# Designing a minibinder for lactoylglutathione lyase

The target is lactoylglutathione lyase from Bacteroidaceae: MLNEILFHHVGYVVADIRLSAAQFAQLGYVAGEILYDEGLQVELCYLTKEGAPLVELVHQLQSGSLEASLLHANGVMPYHLAYEALGFDKACEELLAQGYERLFAPVQVGALQGIRICYFHHPDAGYIELIEKR

The starting binder: MDRFSPEDRATVAEYEEDIREARRKLRRAEANGSKESTVNMYRQGVQYLEANLAGFIEEVERELAAQ

Predicted complex (target, then binder):
């Protein structure tokens, strides 16, 4: 059992961060800064609301991406849950042992000060992101 | 890379192995006729790792140029 992971956010694939943030503002969310990662070609924006889970808006600029495919097929939608893991490498090994498919080796996100992330998929859980917690 | 430290060369080799594995997954998904979203997911993984490697190399080169 993973004992050292903490729920971090619900990820949303969006076409336009500003338009989506405006709609979430009608639901009481406050938008943070739009973060841009040039290397990964992605824009991110965290939305907060007291008493609610954190929401991450994700706009992937690359057309050959999971996000672009989901957006094209379904429109704006939630698509992953993310968890911070204090023992990141060990948490990744445990998900693999439980039958999750790791989508790629851990990558550093420059816009998040080089924090490592990794995406996993399981047919009964969908997409799960692990985020390195220091 | 002839001026890279042994540690930095090992880091580059690790990225290269990770990229090779990601490309293998992409080729497998393409060969299996996987749906577009699955293929794009693996393609994105290759692109992310390639970006990380490029960034690492640029950082090491900047540090060497500052010596």
């Amino acid at each position: 059992m993973l004992n050292e992971i903490l729920f971090h956010h619900v990820g949303y694939v969006v076409a336009d961060i500003r338009l989506s943030a405006a709609q979430f503002a009608q639901l009481g969310y406050v938008a943070g800064e739009i973060l841009y990662d040039e290397g990964l070609q992605v824009e991110l924006c965290y939305l907060t609301k007291e008493g609610a889970p954190l929401v991450e808006l994700v706009h992937q600029l690359q057309s050959g991406s999971l996000e672009a495919s989901l957006l094209h097929a379904n429109g704006v939608m939630p698509y992953h849950l993310a968890y911070e893991a204090l023992g990141f490498d060990k948490a990744c090994e445990e998900l693999l042992a439980q039958g999750y498919e790791r989508l790629f080796a851990p990558v550093q996100v420059g816009a998040l000060q080089g924090i490592r992330i990794c995406y996993f998929h399981h047919p009964d859980a969908g997409y799960i992101e692990l985020i390195e917690k220091r | 890379m002839d001026r890279f430290s042994p540690e930095d060369r090992a880091t580059v080799a690790e990225y290269e192995e990770d990229i090779r594995e990601a490309r293998r997954k992409l080729r497998r998904a393409e060969a299996n006729g996987s749906k577009e979203s699955t293929v794009n997911m693996y393609r994105q993984g290759v692109q992310y790792l390639e970006a990380n490697l490029a960034g690492f190399i640029e950082e090491v080169e900047r540090e060497l140029a500052a010596q």

All structures and binding changes here are computed predictions, not measurements.

## Trial 1: S37T and Q44R

Does a binder carrying S37T and Q44R at least match the reference, the best design so far?

Result: No, it is predicted to fall far short of the starting design.

On binder helix 2, S37 only grazes target L66 and S69, while Q44 packs against target S65 and hydrogen-bonds to E67 and the L66 backbone. The variant cannot be placed reliably. Q44 has more to lose, but the pairing leaves the cause open.

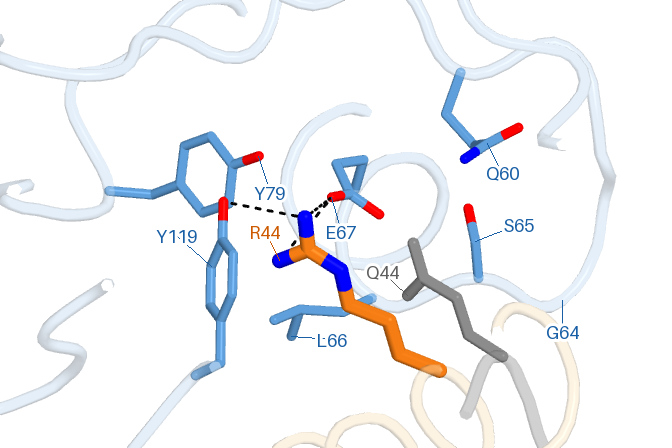
Q44R near target S65, L66 and E67, with the old side chain gray, the new one orange and target residues blue. Throughout, dashed lines are the polar contacts of just the one model drawn; the text goes by what most predictions agree on, which may be fewer bonds.

## Trial 2: Y42P

Should we expect Y42P to improve the binder?

Result: No, expect no meaningful change.

Y42, on helix 2, packs against and hydrogen-bonds to target E101. Proline makes no lasting contact and usually strains a helix, but binder N40 and R43 gain contacts with the target's G64–S65 loop, perhaps compensating. The reference stays.

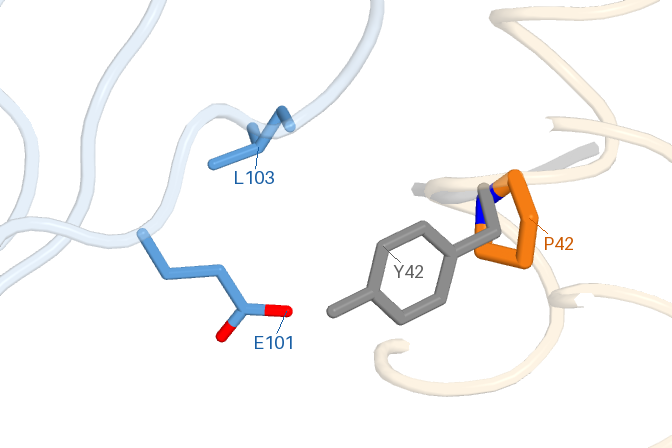
Y42P beside target E101 and L103.

## Trial 3: K25W and N40A

Are K25W and N40A together favorable for binding?

Result: No, they are predicted to be strongly unfavorable.

K25, on helix 1, hydrogen-bonds to the target's R102 backbone, while tryptophan finds no stable partner. On helix 2, alanine keeps N40's packing against target S65 but loses the G64 contact and S69 hydrogen bond. Either loss could matter, despite a new salt bridge from binder E21 to target R102.

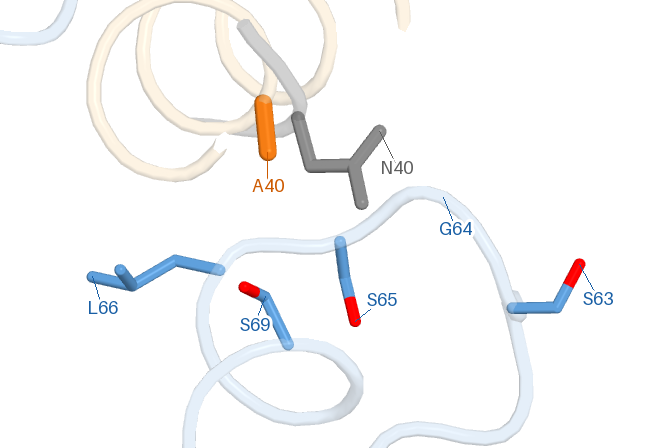
N40A beside target G64, S65 and S69.

## Trial 4: Y48R

How does Y48R affect affinity?

Result: Predicted affinity decreases sharply.

Y48, on helix 2, rests against target L40, F104 and V107 and hydrogen-bonds to Q60. Arginine leaves no dependable binding pose. A flexible, charged side chain is probably a poor substitute for a ring on this hydrophobic patch.

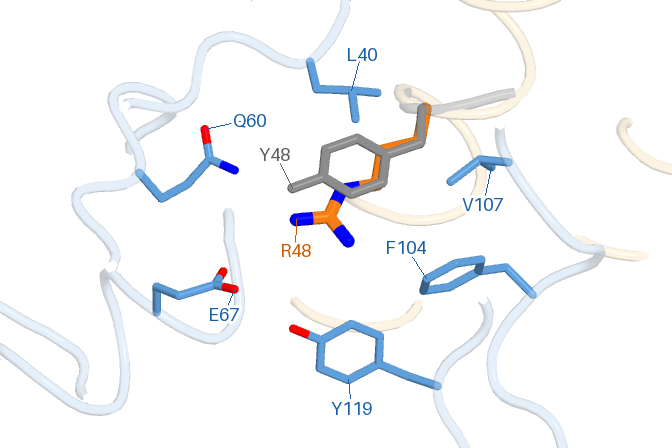
Y48R among target L40, Q60, F104 and V107.

## Trial 5: R43M

What happens to affinity with R43M?

Result: Predicted affinity holds steady.

Arginine and methionine both merely brush target G64 from helix 2, so the positive charge seems to contribute little here. The reference keeps R43.

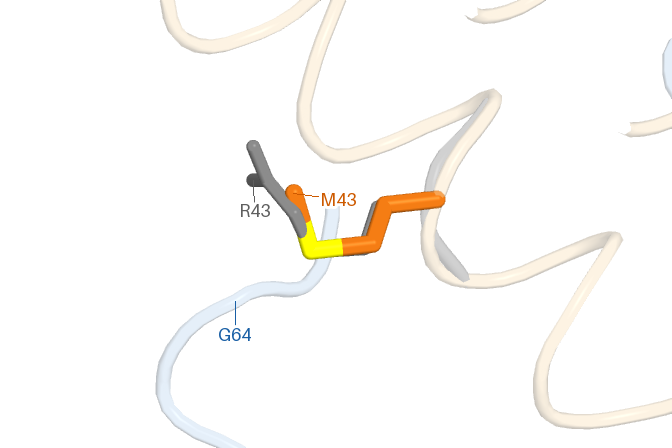
R43M near target G64.

## Trial 6: Q44L

Does Q44L make binding tighter, looser or the same?

Result: Much looser, by prediction.

Leucine cannot form glutamine's hydrogen bonds to target E67 and the L66 backbone, and no convincing pose emerges. The start of this target helix appears to need a polar partner.

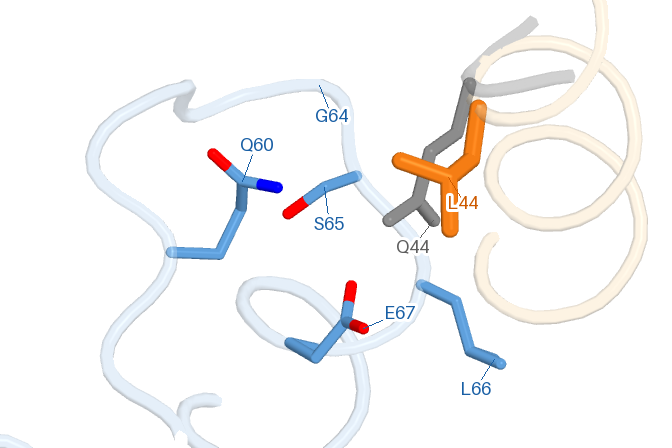
Q44L facing target S65, L66 and E67.

## Trial 7: Y48W

Does Y48W match the reference?

Result: Yes, and it is predicted to surpass it.

Tryptophan keeps the packing against target L40, F104 and V107, and trades tyrosine's hydrogen bond with Q60 for one to the L40 backbone. Its broader ring probably covers the hydrophobic patch better. Y48W is carried into the new reference.

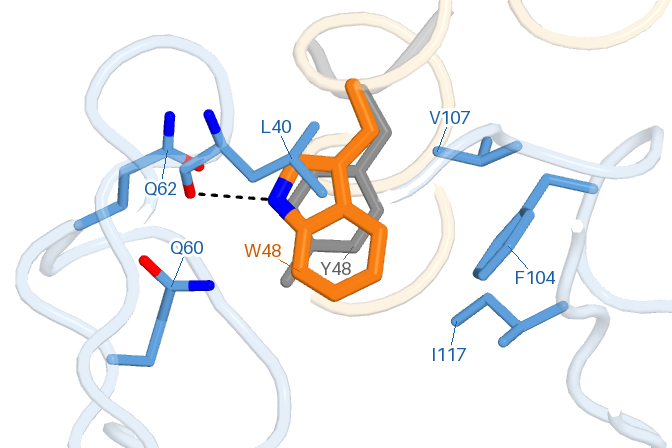
Y48W among target L40, Q60, F104 and V107.

## Trial 8: Q44N

Should we expect an improvement from Q44N?

Result: No, expect about the same binding.

Asparagine is one carbon shorter, yet its amide preserves the S65 packing and the hydrogen bonds to target L66 and E67. Binder Y42 and R43 gain packing on target E101 and G64, while W48 loses its backbone hydrogen bond. The reference retains Q44.

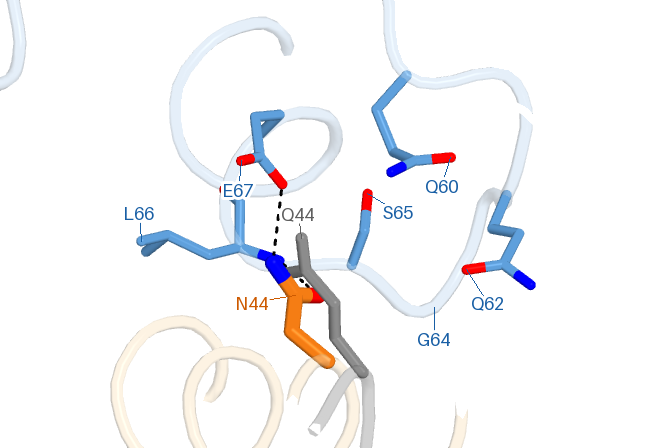
Q44N facing target S65, L66 and E67.

## Trial 9: K25Y

Is K25Y a favorable replacement?

Result: No, the prediction is unfavorable.

Lysine's hydrogen bond to the target's R102 backbone gives way to a glancing contact. A flexible chain tipped with an amine probably reaches that backbone more easily than a rigid ring.

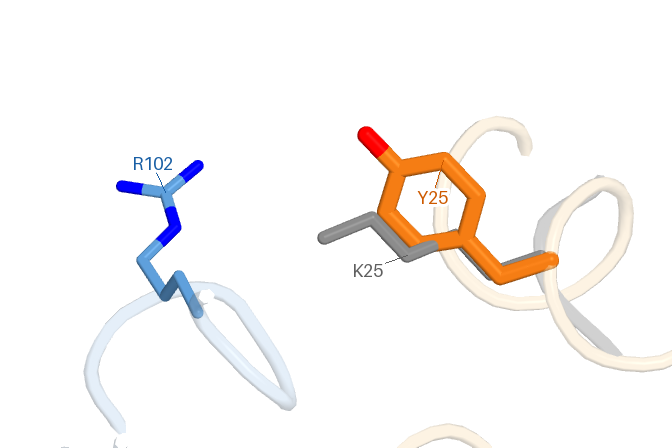
K25Y beside target R102.

## Trial 10: N40V

What is the effect of N40V on affinity?

Result: Modelled affinity decreases.

Valine packs against target S65 and L66 but gives up asparagine's G64 contact and S69 hydrogen bond. Binder Q47 also leaves target Q62, though Y42 gains packing on target E101. A branched hydrophobic group may sit awkwardly against this polar loop.

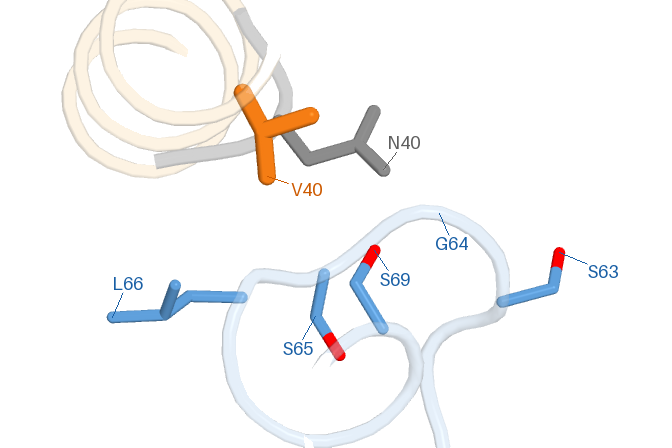
N40V near target G64, S65, L66 and S69.

## Trial 11: A51S

What happens to affinity when A51S is introduced?

Result: Computed affinity barely moves.

A51, on helix 2, sits against target G39. Serine keeps that packing and adds a hydrogen bond to the G39 backbone, which may only repay the cost of taking its hydroxyl out of water. Alanine stays.

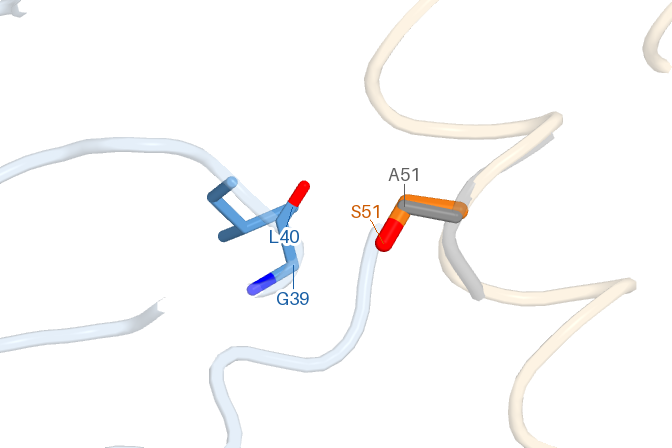
A51S beside target G39 and L40.

## Trial 12: A51L

Is binding tighter, looser or the same with A51L?

Result: Far looser, in the prediction.

Leucine still packs against target G39, so the contacts alone do not explain the drop. Since alanine and serine both fit, extra bulk against this loop is a plausible cause.

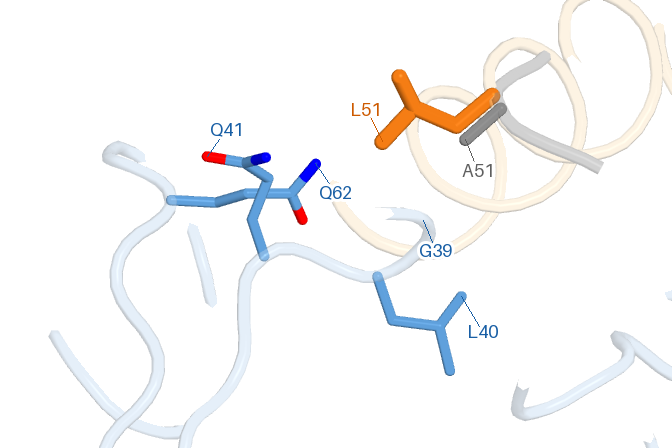
A51L near target G39 and L40.

## Trial 13: Q44R

Can Q44R, without S37T, match the reference?

Result: No, predicted binding falls well short.

Glutamine's contacts with target S65, L66 and E67 give way to an uncertain pose. Arginine could in principle pair with E67, but may be too large for the site. This replacement alone could account for trial 1.

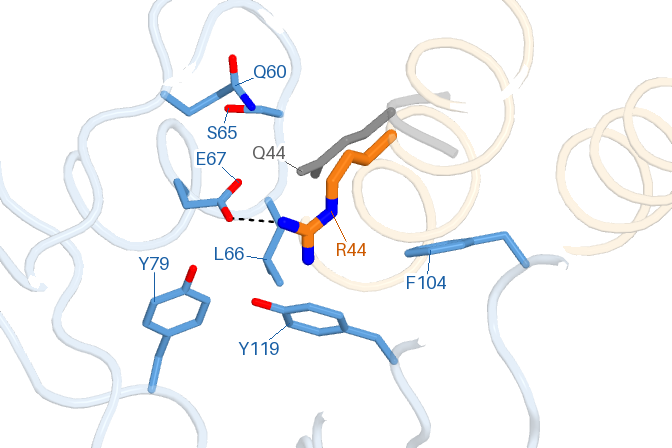
Q44R near target S65, L66 and E67.

## Trial 14: E36N

Would we expect E36N to improve the binder?

Result: No, expect little difference.

This helix 2 position only skims target S69 with either side chain, so its charge seems unimportant. Binder Y42 gains packing on target E101 without evident benefit. E36 remains.

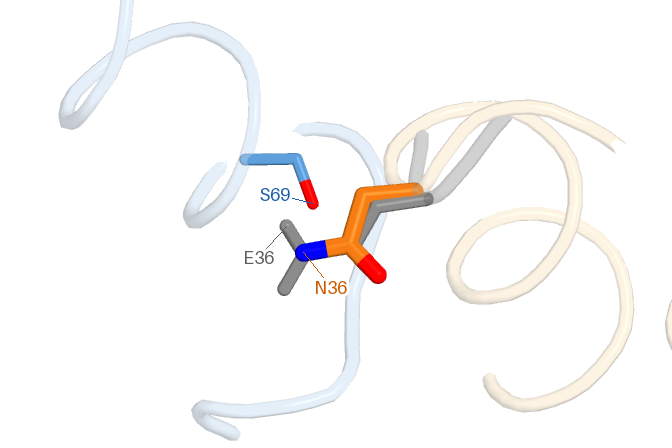
E36N near target S69.

## Trial 15: Q44H

Is Q44H favorable for binding?

Result: No, it is predicted to be highly unfavorable.

Histidine can form hydrogen bonds, yet the variant finds no reliable pose. Its ring probably cannot meet target E67 and the L66 backbone as an amide does. Polarity alone seems insufficient.

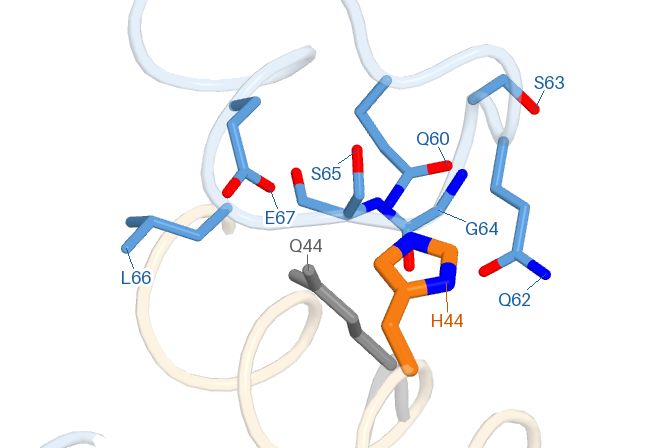
Q44H laid onto the earlier design's pose, near target S65, L66 and E67.

## Trial 16: M41A

How does affinity respond to M41A?

Result: Predicted affinity increases.

M41, on helix 2, packs against target L103, whereas alanine only lightly touches L66 and L103. The contacts do not explain the gain, though a small, helix-favoring residue may let the surfaces settle together. M41A joins Y48W in the reference.

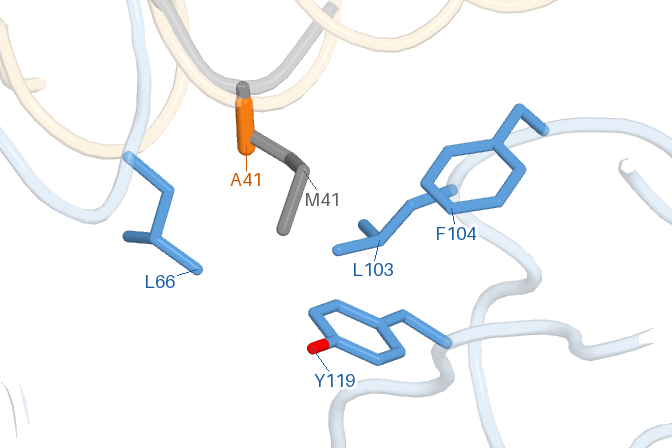
M41A near target L66 and L103.

## Trial 17: S37T and A51L

What happens to affinity with both S37T and A51L?

Result: Predicted affinity falls.

Threonine packs against target S69, where serine only grazed L66, S69, L70 and Y127. Leucine extends alanine's G39 contact to target L40. Despite this added packing, trial 12 makes leucine the likelier cause, while threonine's own effect remains unknown.

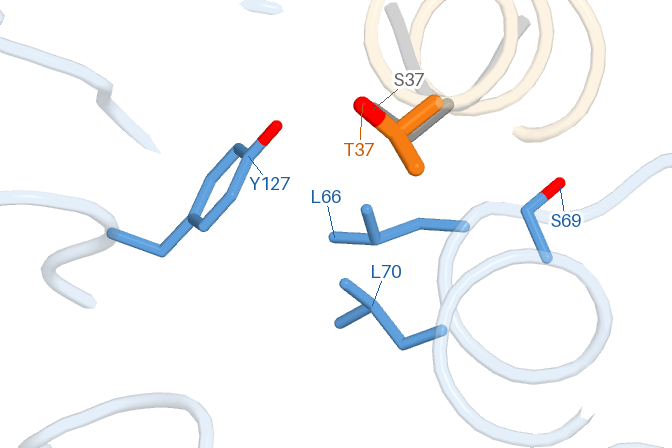
S37T near target L66, S69, L70 and Y127.

## Trial 18: N40G and Q44N

Do N40G and Q44N make binding tighter, looser or the same?

Result: Tighter, by prediction.

Glycine gives up N40's contacts with target G64, S65 and S69 for a backbone-to-backbone hydrogen bond with L66. N44 keeps glutamine's contacts. Binder S37 now packs against target L70, R43 packs against G64 and hydrogen-bonds to its backbone, and a close approach of like charges between binder K25 and target R102 disappears.

The smaller residues may let helix 2 sit closer. Q44N was neutral on an earlier reference, but N40G is never tried alone, so the credit belongs to the pair. Both are carried forward.

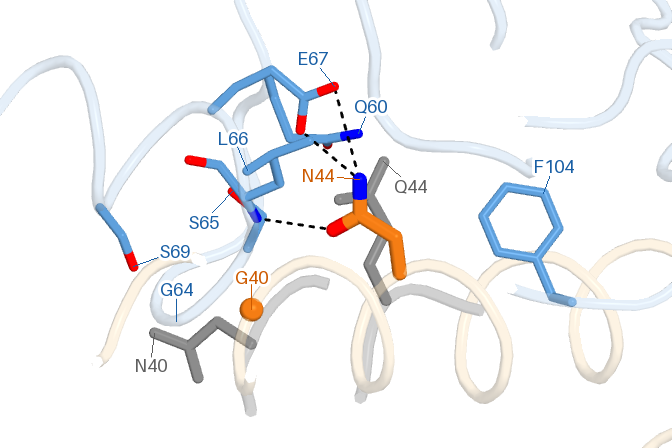
N40G and Q44N facing target G64, S65, L66, E67 and S69.

## Trial 19: K25G and R43H

Does the variant with K25G and R43H keep up with the reference?

Result: No, it is predicted to fall short.

Glycine loses K25's hydrogen bond to the target's R102 backbone. Histidine only brushes target Q62 through S65, losing R43's hold on G64. Binder Y42 also loses packing on target E101. New contacts from binder E21, E36 and A41, to target R102, S69 and L103 respectively, apparently do not compensate. Either replacement could be responsible.

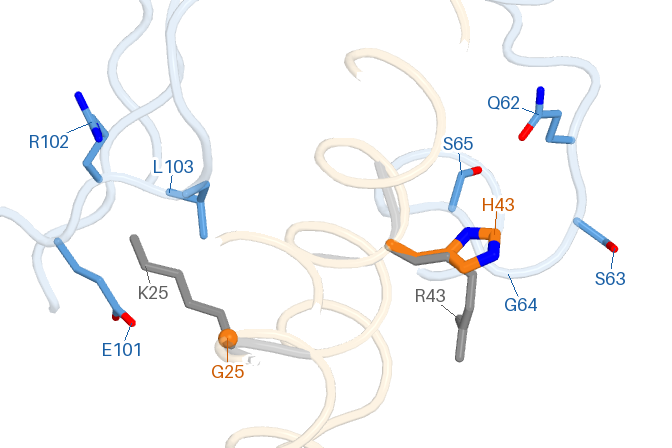
K25G and R43H with target Q62, S63, G64, S65 and R102.

## The best design

The best design comes from trial 18. It carries N40G, M41A, Q44N and Y48W, and is predicted to bind far better than the start, with a confidently modelled interface.

Its sequence: MDRFSPEDRATVAEYEEDIREARRKLRRAEANGSKESTVGAYRNGVQWLEANLAGFIEEVERELAAQ

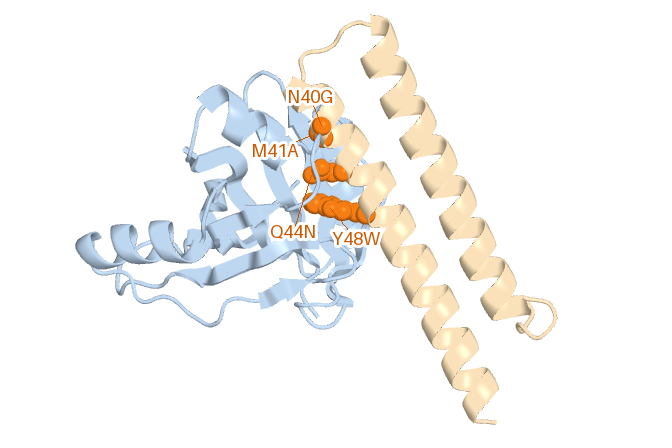
The final complex, with the target pale blue, the binder pale orange and side chains that differ from the start as orange spheres.

## What this target wants from a binder

The predictions favor an interface carried mainly by helix 2. Binder position 48 needs an aromatic ring against target L40, F104 and V107, with tryptophan the best tried. Position 44 needs an amide, glutamine or asparagine, to hydrogen-bond with target E67 and the L66 backbone. Binder D18, L49 and N52 add contacts along target A105, V107 and Q108, though their importance is untested.

Around these anchors, the predictions favor alanine at 41, alanine or serine at 51, and glycine at 40 when paired with N44. On helix 1, they favor lysine at 25, reaching the target's R102 backbone. Positions 36, 42 and 43 each tolerate a replacement in earlier references, although R43 engages the target more closely in the final design.

The modelled losses argue against arginine at 48; leucine, arginine or histidine at 44; leucine at 51; valine at 40; and tyrosine at 25.